Researcher: The target is the FKBP-type PPIase domain of Alcanivorax borkumensis trigger factor: GDRVNIDFKGLKDGEAFEGGTAEGQNLELGSGQMIPGFEDGIVGMKAGEEKDIDVTFPEDYQSEDLKGQAVVFHIKVNKVEGKALP

The starting antibody Fv is: VH: QVQLPESGPRLVKPSETLSLTCSVSGESINSKDYYWTWIRQHPGKGLEWIGNIKYSGSTDYSPSLKTRLTISIDTSKNQFYLRLNSATAADTAVYYCARLRPLSFVLLDPSLSLAVWGQGTTVTVSS VL: DIVMTQSPLSLPVTPGEPASISCRSSQSLLHSRGSNYLDWYLQKPGQSPQLLIYLASFRASGVPDRFSGSGSGTYFTLKISRVEAEDVGVYYCMQNLQTPYTFGQGTKVEIK

Folding the sequences together gives this model.
Amino acid sequence: GDRVNIDFKGLKDGEAFEGGTAEGQNLELGSGQMIPGFEDGIVGMKAGEEKDIDVTFPEDYQSEDLKGQAVVFHIKVNKVEGKALP
Amino acid sequence: QVQLPESGPRLVKPSETLSLTCSVSGESINSKDYYWTWIRQHPGKGLEWIGNIKYSGSTDYSPSLKTRLTISIDTSKNQFYLRLNSATAADTAVYYCARLRPLSFVLLDPSLSLAVWGQGTTVTVSS
Amino acid sequence: DIVMTQSPLSLPVTPGEPASISCRSSQSLLHSRGSNYLDWYLQKPGQSPQLLIYLASFRASGVPDRFSGSGSGTYFTLKISRVEAEDVGVYYCMQNLQTPYTFGQGTKVEIK
């Protein structure tokens, strides 16, 4: 459950798609909120690292344009925060 | 880059039909993932969702307006429309069109949010 | 209909100070898929509303990191860590869990 702050840019067939790009997003790893493969691709990355992650959207995804599609996300990790004990 | 100008008469007489057009530019209205939305803002008050339409013509309407309301779409003109019958003074408001769409495709549950709004047009219902 | 109640309705601030706005819903906004269907919008003077936060805690593109959202279920908070003069306007929460989508009454943030 680490929290990460990331920039990401999704590319479908080499072109950015709307809704696939964001900067400074906080995400909680292990939350189960992200598409399959996205969290796994980020695990182990350190602040300042950049990486391309191959992801295929679920066949039943709520986007008609993206369901079942393979894309590449370019990820930059800005910050990694562990959860503090209460 | 996506723009949603609203147009139509600024003055409507009571009992007549309020009619507005939203002209979509910078993208096609045909996206299967988008809802095209009307929202209004009453003088000195907050925001009220009116209804949505998809490219297919499928609609959702606010229950309080449903009996008087028609939202329609013309994909060949890249426009969608608001008709509100039997207008009263209570319908005086700034009317916005907006695009409701999924925002973040890194999530299993992408949000449907109003990320793009028109500039708004004031419609006054008065004798 | 889900009723959205904001507090405070008026919030005078000094630039550089933090600000906090709460939003309470009459029903849980937590979907069975685990997401809270709550957006925050800002309407600056003379402008159309603009999206700030979606799904309770995600910043929309281009929104400065001084804005953050939190909360779950029926109680949500928007925080501005250090208010700037450009942050004045009316802030609205909106639930988009079910139609009719409904907004809070608005919170007017202004420089005192």
């Amino acid at each position: 459950g680490d929290r990460v702050n990331i920039d990401f840019k999704g590319l479908k067939d080499g072109e950015a798609f709307e809704g696939g790009t964001a900067e400074g997003q906080n995400l909680e790893l292990g939350s189960g909120q992200m598409i399959p493969g996205f969290e796994d691709g980020i695990v182990g990355m350190k602040a300042g690292e950049e990486k391309d992650i191959d992801v295929t959207f679920p066949e039943d995804y709520q986007s008609e344009d993206l369901k079942g599609q393979a894309v590449v996300f370019h990820i930059k990790v800005n910050k990694v925060e562990g959860k503090a004990l209460p | 880059q996506v723009q949603l100008p609203e147009s139509g008469p600024r003055l409507v007489k009571p009992s007549e039909t309020l009619s507005l057009t939203c002209s979509v530019s910078g993208e096609s209205i045909n996206s299967k993932d988008y809802y095209w939305t009307w929202i209004r803002q009453h003088p000195g008050k907050g925001l009220e969702w009116i209804g949505n339409i998809k490219y297919s013509g499928s609609t959702d309407y606010s229950p309080s307006l449903k009996t008087r309301l028609t939202i329609s779409i013309d994909t060949s003109k890249n426009q969608f429309y608001l008709r509100l019958n039997s207008a009263t003074a209570a319908d005086t408001a700034v009317y916005y069109c907006a695009r409701l769409r999924p925002l973040s495709f890194v999530l299993l549950d992408p949000s449907l949010s109003l990320a793009v709004w028109g500039q708004g047009t004031t419609v006054t219902v008065s004798s | 209909d889900i009723v959205m109640t904001q507090s405070p309705l008026s919030l005078p601030v000094t630039p550089g100070e933090p600000a906090s706005i709460s939003c309470r819903s009459s029903q849980s906004l937590l979907h069975s898929r685990g997401s809270n269907y709550l957006d925050w919008y800002l309407q600056k003077p003379g402008q159309s509303p603009q999206l700030l936060i979606y799904l309770a805690s995600f910043r929309a593109s281009g929104v400065p990191d001084r804005f953050s959202g939190s909360g779950s279920g029926t109680y949500f908070t928007l925080k501005i860590s250090r208010v700037e003069a450009e942050d004045v306007g009316v802030y609205y929460c909106m639930q988009n869990l079910q139609t009719p989508y409904t907004f809070g009454q608005g919170t007017k943030v202004e420089i005192k």

Where do they meet?

Modeller: Structures and binding changes alike come from computation rather than measurement. Numbering is sequential along each chain; HC and LC mark the antibody's heavy and light chains, and unmarked residues are the target's. HC CDR3 lies across a hydrophobic patch including Phe8, Phe17, Phe38, Phe57 and Tyr61. HC CDR1 meets acidic loops around Glu18 and Glu64, while LC CDR2 meets the Gly24 to Leu27 strand.

Researcher: Would mutating HC leucine 103 to methionine, HC leucine 107 to serine and LC arginine 33 to aspartate hurt binding?

Modeller: Yes, it's predicted to hurt. HC Ser107 loses leucine's packing against Gln33 and Met34. LC Asp33 picks those up, but the pose shifts, and Glu18 loses its bonds to HC Tyr34 and HC Arg99.

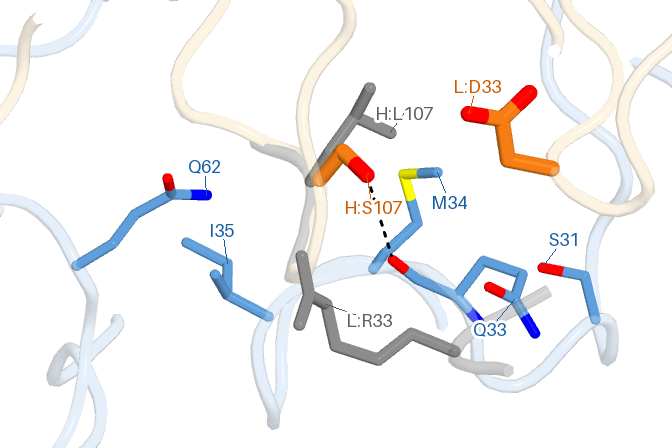
HC leucine 107 to serine and LC arginine 33 to aspartate near Gln33 and Met34, with old side chains gray, new ones orange and target residues blue. Dashes in these pictures mark polar contacts in a single prediction; the text follows the consensus of the predictions, so the two can differ.

Researcher: Assume HC arginine 101 goes to proline, HC phenylalanine 105 to lysine and LC phenylalanine 58 to tyrosine. Does binding drop?

Modeller: Yes, it's predicted to drop sharply. Proline removes a salt bridge to Glu18, and lysine gives up the ring's packing against Phe17, Phe57 and Tyr61. Those losses probably outweigh LC Tyr58's new hydrogen bond to Gln33.

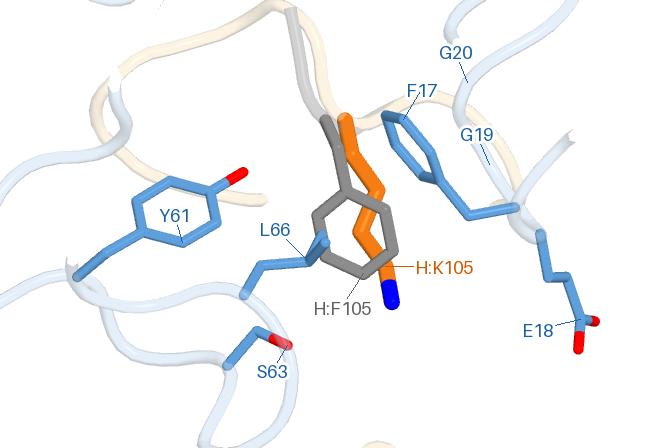
HC phenylalanine 105 to lysine, with Phe17, Tyr61 and Leu66.

Researcher: Do HC phenylalanine 105 to arginine and HC leucine 107 to glutamine compromise recognition?

Modeller: Yes, predicted recognition suffers. Arginine forms a salt bridge with Asp65 but leaves the aromatic cluster, while glutamine stops packing against Gln33. The charge pair seems a poor exchange for buried hydrophobic surface.

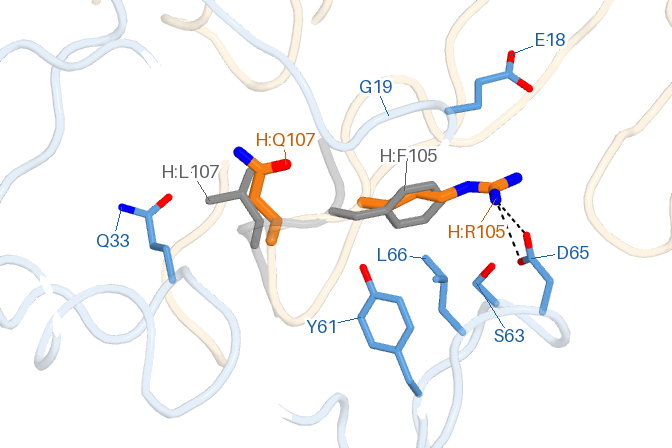
HC phenylalanine 105 to arginine and HC leucine 107 to glutamine, with Gln33, Tyr61 and Asp65.

Researcher: Do HC leucine 103 to valine and HC valine 106 to phenylalanine give the target a stronger partner?

Modeller: Yes, a stronger one is predicted, and it becomes the baseline. HC Phe106 keeps Phe8, Phe38 and the backbone bond to Ile35, and reaches Leu27 in place of Phe73. The ring plausibly fills this hydrophobic hollow better. HC Val103 only grazes Gly19, though its contribution can't be separated.

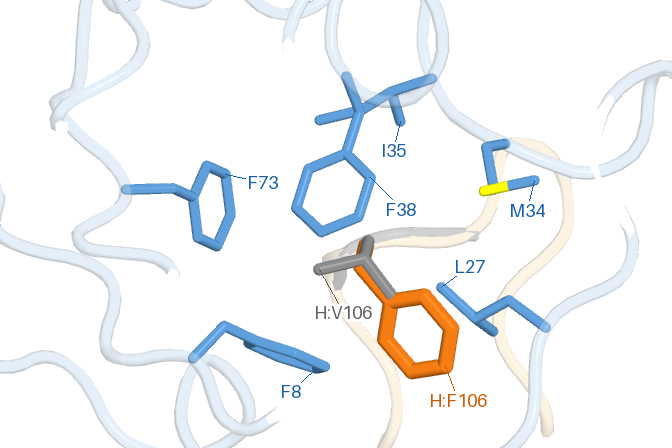
HC valine 106 to phenylalanine, with Phe8, Leu27 and Phe38.

Researcher: Would HC aspartate 33 to glutamate, HC phenylalanine 106 to tyrosine and HC leucine 107 to proline hurt that baseline?

Modeller: Yes, they're expected to hurt badly, despite added hydrogen bonds from the glutamate to Asp65 and the tyrosine to Gln25. Proline loses the Gln33 packing and may strain the loop; burying tyrosine's hydroxyl could also be costly.

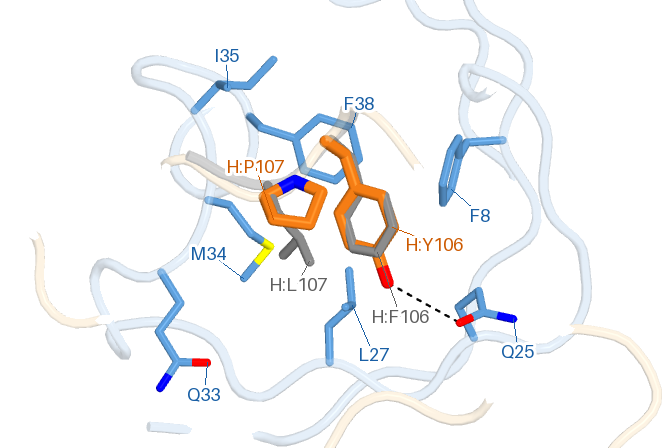
HC phenylalanine 106 to tyrosine and HC leucine 107 to proline, with Phe8, Gln25 and Gln33.

Researcher: Suppose HC lysine 32 goes to histidine, HC phenylalanine 105 to valine and LC phenylalanine 58 to histidine. Does binding fall?

Modeller: Yes, it's predicted to fall. All three positions loosen: HC His32 eases away from Glu64, HC Val105 packs only against Gly19 and Leu66, and LC His58 merely brushes Gln25 and Leu27, where phenylalanine rests.

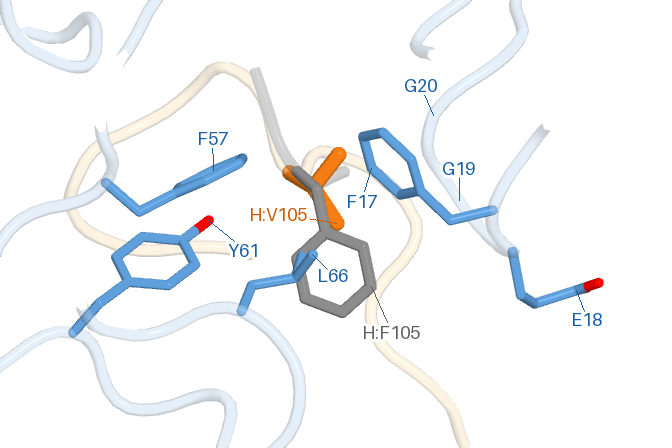
HC phenylalanine 105 to valine, with Gly19, Phe57 and Leu66.

Researcher: Do HC tyrosine 34 to histidine, HC leucine 108 to arginine and LC arginine 33 to lysine compromise recognition?

Modeller: No, modelled recognition improves, and all three join the baseline. HC Arg108 keeps the backbone bond to Gln33 and adds packing against Pro36, perhaps thanks to its longer reach. HC His34 drops tyrosine's hydrogen bond to Glu18, and LC Lys33 just skims Gln62. No single mutation can take the credit.

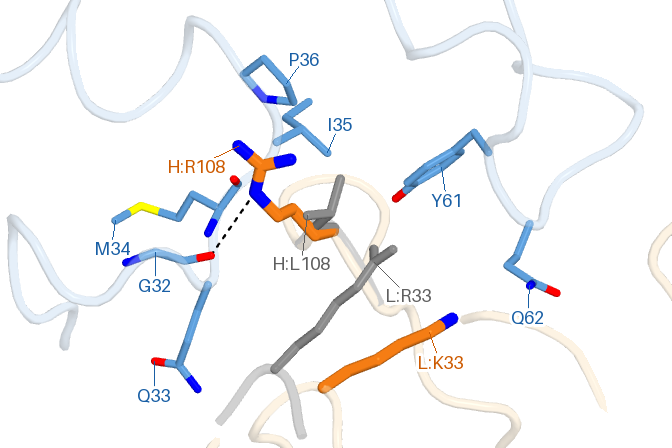
HC leucine 108 to arginine and LC arginine 33 to lysine, with Gln33, Pro36 and Gln62.

Researcher: Do HC serine 104 to isoleucine and LC arginine 59 to valine make a stronger partner than this baseline?

Modeller: No, a much weaker one is predicted. Isoleucine reaches Phe8, whereas serine hardly touches the target, but LC Val59 loses arginine's hydrogen bond to the Gly24 backbone. That loss, or extra bulk crowding the HC loop, may be responsible.

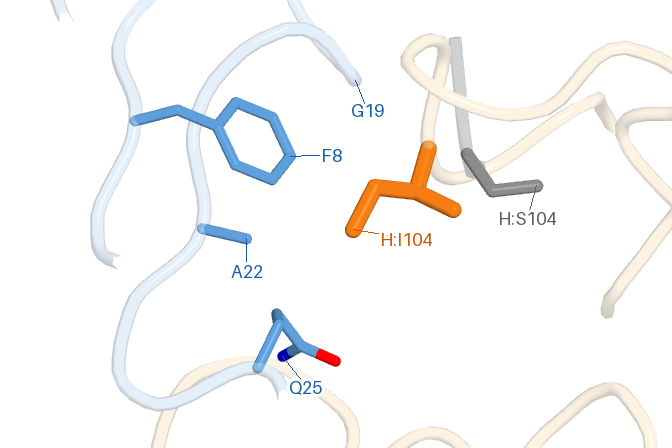
HC serine 104 to isoleucine, with Phe8 and Gly19.

Researcher: Would HC valine 103 to proline and HC phenylalanine 105 to arginine hurt?

Modeller: Yes, they're predicted to hurt. Arginine again trades the aromatic cluster for a salt bridge with Asp65, apparently at a net cost. Proline loses a faint touch on Gly19, and HC Pro110 comes off Tyr61.

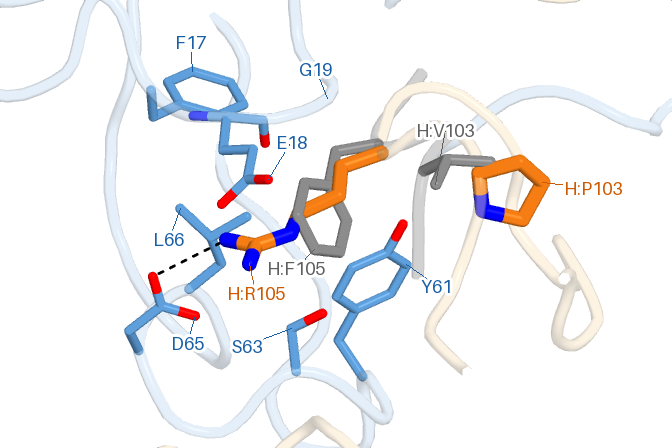
HC phenylalanine 105 to arginine and HC valine 103 to proline, with Phe17, Gly19 and Asp65.

Researcher: Assume HC tyrosine 35 goes to alanine, HC aspartate 109 to histidine and HC leucine 112 to tyrosine. Does binding drop?

Modeller: Yes, predicted binding drops. None has more than a glancing contact before or after, so the interface doesn't explain it. Removing the HC Tyr35 ring might weaken the antibody's internal support for its loops.

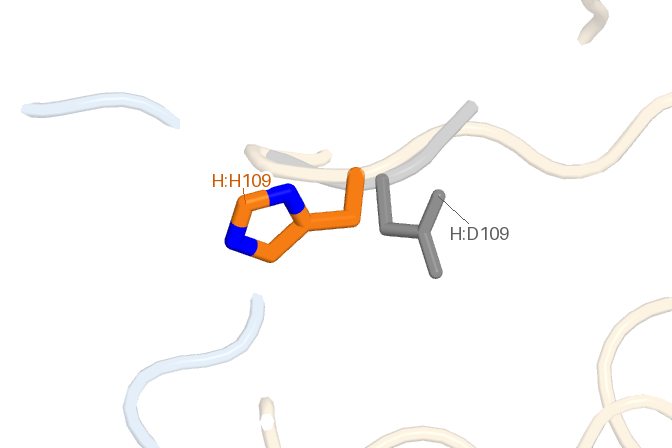
HC aspartate 109 to histidine, with no target residue near enough to draw.

Researcher: Do HC leucine 107 to valine, HC leucine 112 to tyrosine and HC alanine 115 to aspartate compromise recognition?

Modeller: No, computed recognition is about the same, so the baseline stays. HC Val107, still hydrophobic, keeps Gln33 and adds Met34. The other two make little or no contact, and HC Arg99's salt bridge to Glu18 disappears without evident net cost.

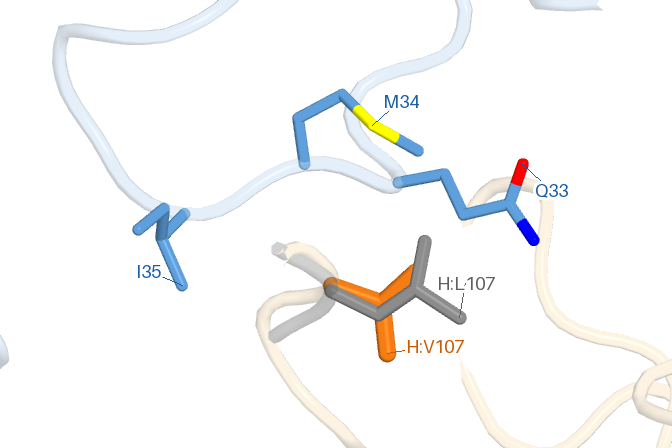
HC leucine 107 to valine, with Gln33, Met34 and Ile35.

Researcher: Do HC valine 103 to proline and HC phenylalanine 106 to serine make a stronger partner?

Modeller: No, a weaker one is expected. Serine keeps the Ile35 backbone bond and touches Phe8 and Phe73, but loses Leu27 and Phe38. A small polar side chain probably underfills this hollow.

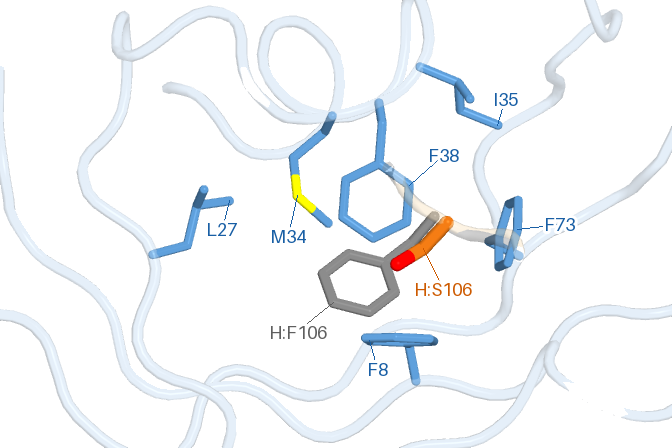
HC phenylalanine 106 to serine, with Phe8, Leu27 and Phe38.

Researcher: Would HC arginine 99 to asparagine and HC phenylalanine 105 to valine hurt?

Modeller: No, no real effect is predicted, and neither is kept. Unlike in its earlier round, valine here retains Phe17, Phe57 and Tyr61, suggesting that this packing matters more than having a ring. Asparagine loses the Glu18 salt bridge, but a new hydrogen bond from HC His34 to Glu18 may compensate.

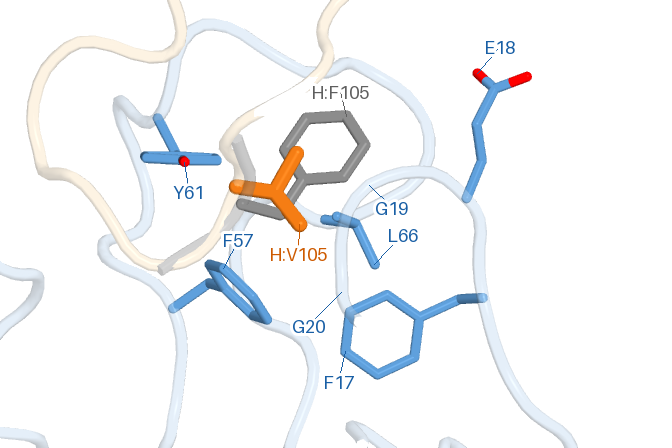
HC phenylalanine 105 to valine, with Phe17, Phe57 and Tyr61.

Researcher: Suppose HC aspartate 33 goes to asparagine and HC serine 104 to leucine. Does binding fall?

Modeller: Yes, it's predicted to fall steeply. Asparagine replaces a like-charge encounter with Asp65 by a hydrogen bond, but loses both the packing against Glu64 and the bond to its backbone. Leucine, like serine, only grazes Gly19 and Tyr61, so any harm from it may involve loop shape.

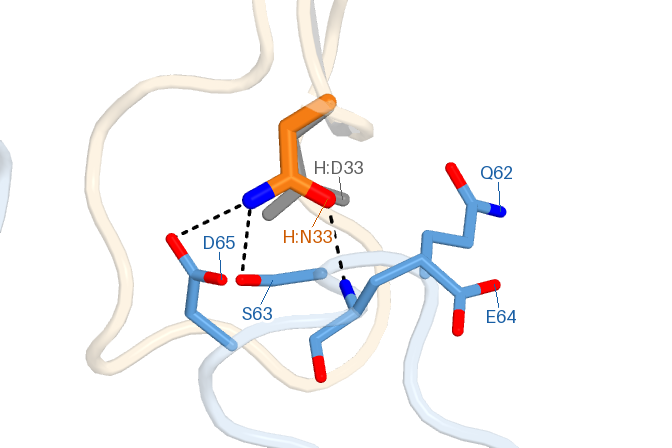
HC aspartate 33 to asparagine, with Ser63, Glu64 and Asp65.

Researcher: Do HC leucine 107 to aspartate, HC arginine 108 to glutamine and HC proline 110 to alanine compromise recognition?

Modeller: Yes, predicted recognition is severely compromised. Aspartate loses packing against Gln33, glutamine against Pro36 and alanine against Gln62. Glutamine's new hydrogen bonds to the Gly32 and Met34 backbone don't rescue it, perhaps because a charge replaces leucine and the loop loses proline's rigidity.

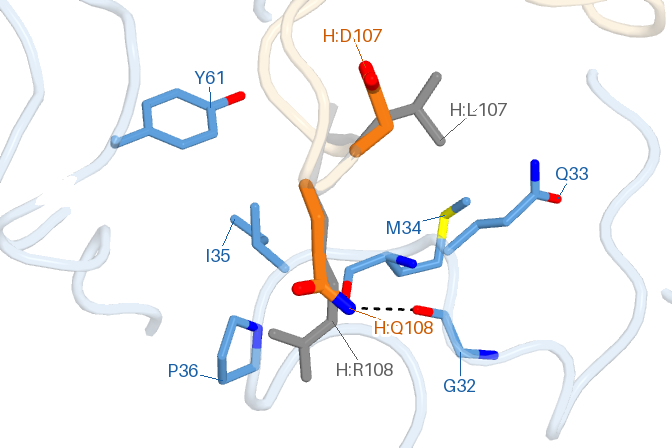
HC arginine 108 to glutamine and HC leucine 107 to aspartate, with Gln33, Met34 and Pro36.

Researcher: Do HC phenylalanine 105 to tyrosine and LC phenylalanine 58 to tryptophan make a stronger partner?

Modeller: No, a roughly equivalent one is predicted, leaving the baseline unchanged. Tyrosine reproduces phenylalanine's contacts, and tryptophan keeps Gln25 while adding Met34. Both sites seem to have room for a larger aromatic.

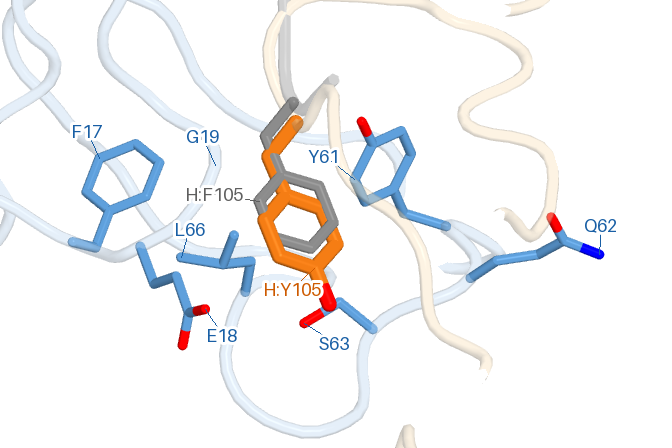
HC phenylalanine 105 to tyrosine, with Phe17, Tyr61 and Leu66.

Researcher: Would HC leucine 107 to histidine, HC arginine 108 to proline and LC glycine 34 to serine hurt?

Modeller: Yes, they're predicted to hurt greatly. Proline packs against Gln33 and Met34 but leaves Pro36, and the backbone bond to Gln33 goes, presumably because proline has no amide hydrogen. Histidine swaps Gln33 packing for a hydrogen bond, while LC Ser34 stays peripheral.

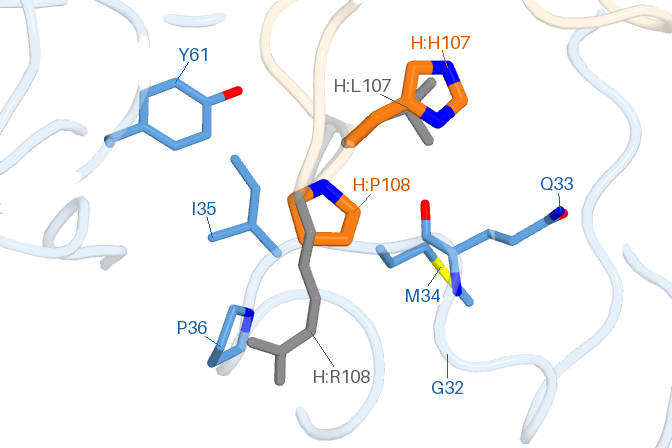
HC arginine 108 to proline and HC leucine 107 to histidine, with Gln33, Met34 and Pro36.

Researcher: Which design is best overall?

Modeller: The one carrying HC His34, HC Val103, HC Phe106, HC Arg108 and LC Lys33. It has a confidently modelled interface and is predicted to bind far better than the start: VH: QVQLPESGPRLVKPSETLSLTCSVSGESINSKDHYWTWIRQHPGKGLEWIGNIKYSGSTDYSPSLKTRLTISIDTSKNQFYLRLNSATAADTAVYYCARLRPVSFFLRDPSLSLAVWGQGTTVTVSS VL: DIVMTQSPLSLPVTPGEPASISCRSSQSLLHSKGSNYLDWYLQKPGQSPQLLIYLASFRASGVPDRFSGSGSGTYFTLKISRVEAEDVGVYYCMQNLQTPYTFGQGTKVEIK

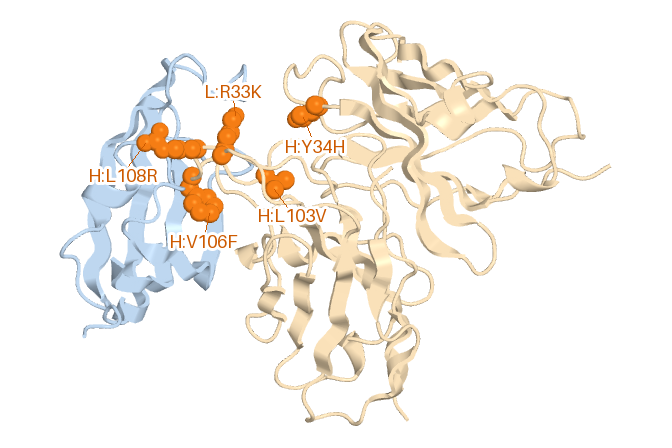
The final complex, with the target pale blue, the binder pale orange and mutated side chains as orange spheres.

Researcher: What does this target want from a binder?

Modeller: The predictions favor a hydrophobic HC CDR3 tip held by backbone bonds to Gly19, Gln33 and Ile35. HC 105 should pack against Phe17, Phe57 and Tyr61, as phenylalanine and tyrosine do and valine sometimes does. They favor phenylalanine at HC 106, leucine or valine at HC 107, and arginine at HC 108 reaching Pro36. Around that core, they favor keeping HC Asp33 by Glu64, HC Arg101 on Glu18, HC Pro110 on Tyr61 and LC Arg59 on Gly24.

They disfavor charge at HC 105, polar side chains at HC 106 or HC 107, proline at HC 107 or HC 108, and bulk at HC 104. Because the mutations come in groups, each preference is an inference, but added hydrogen bonds and salt bridges repeatedly fail to make up for lost packing.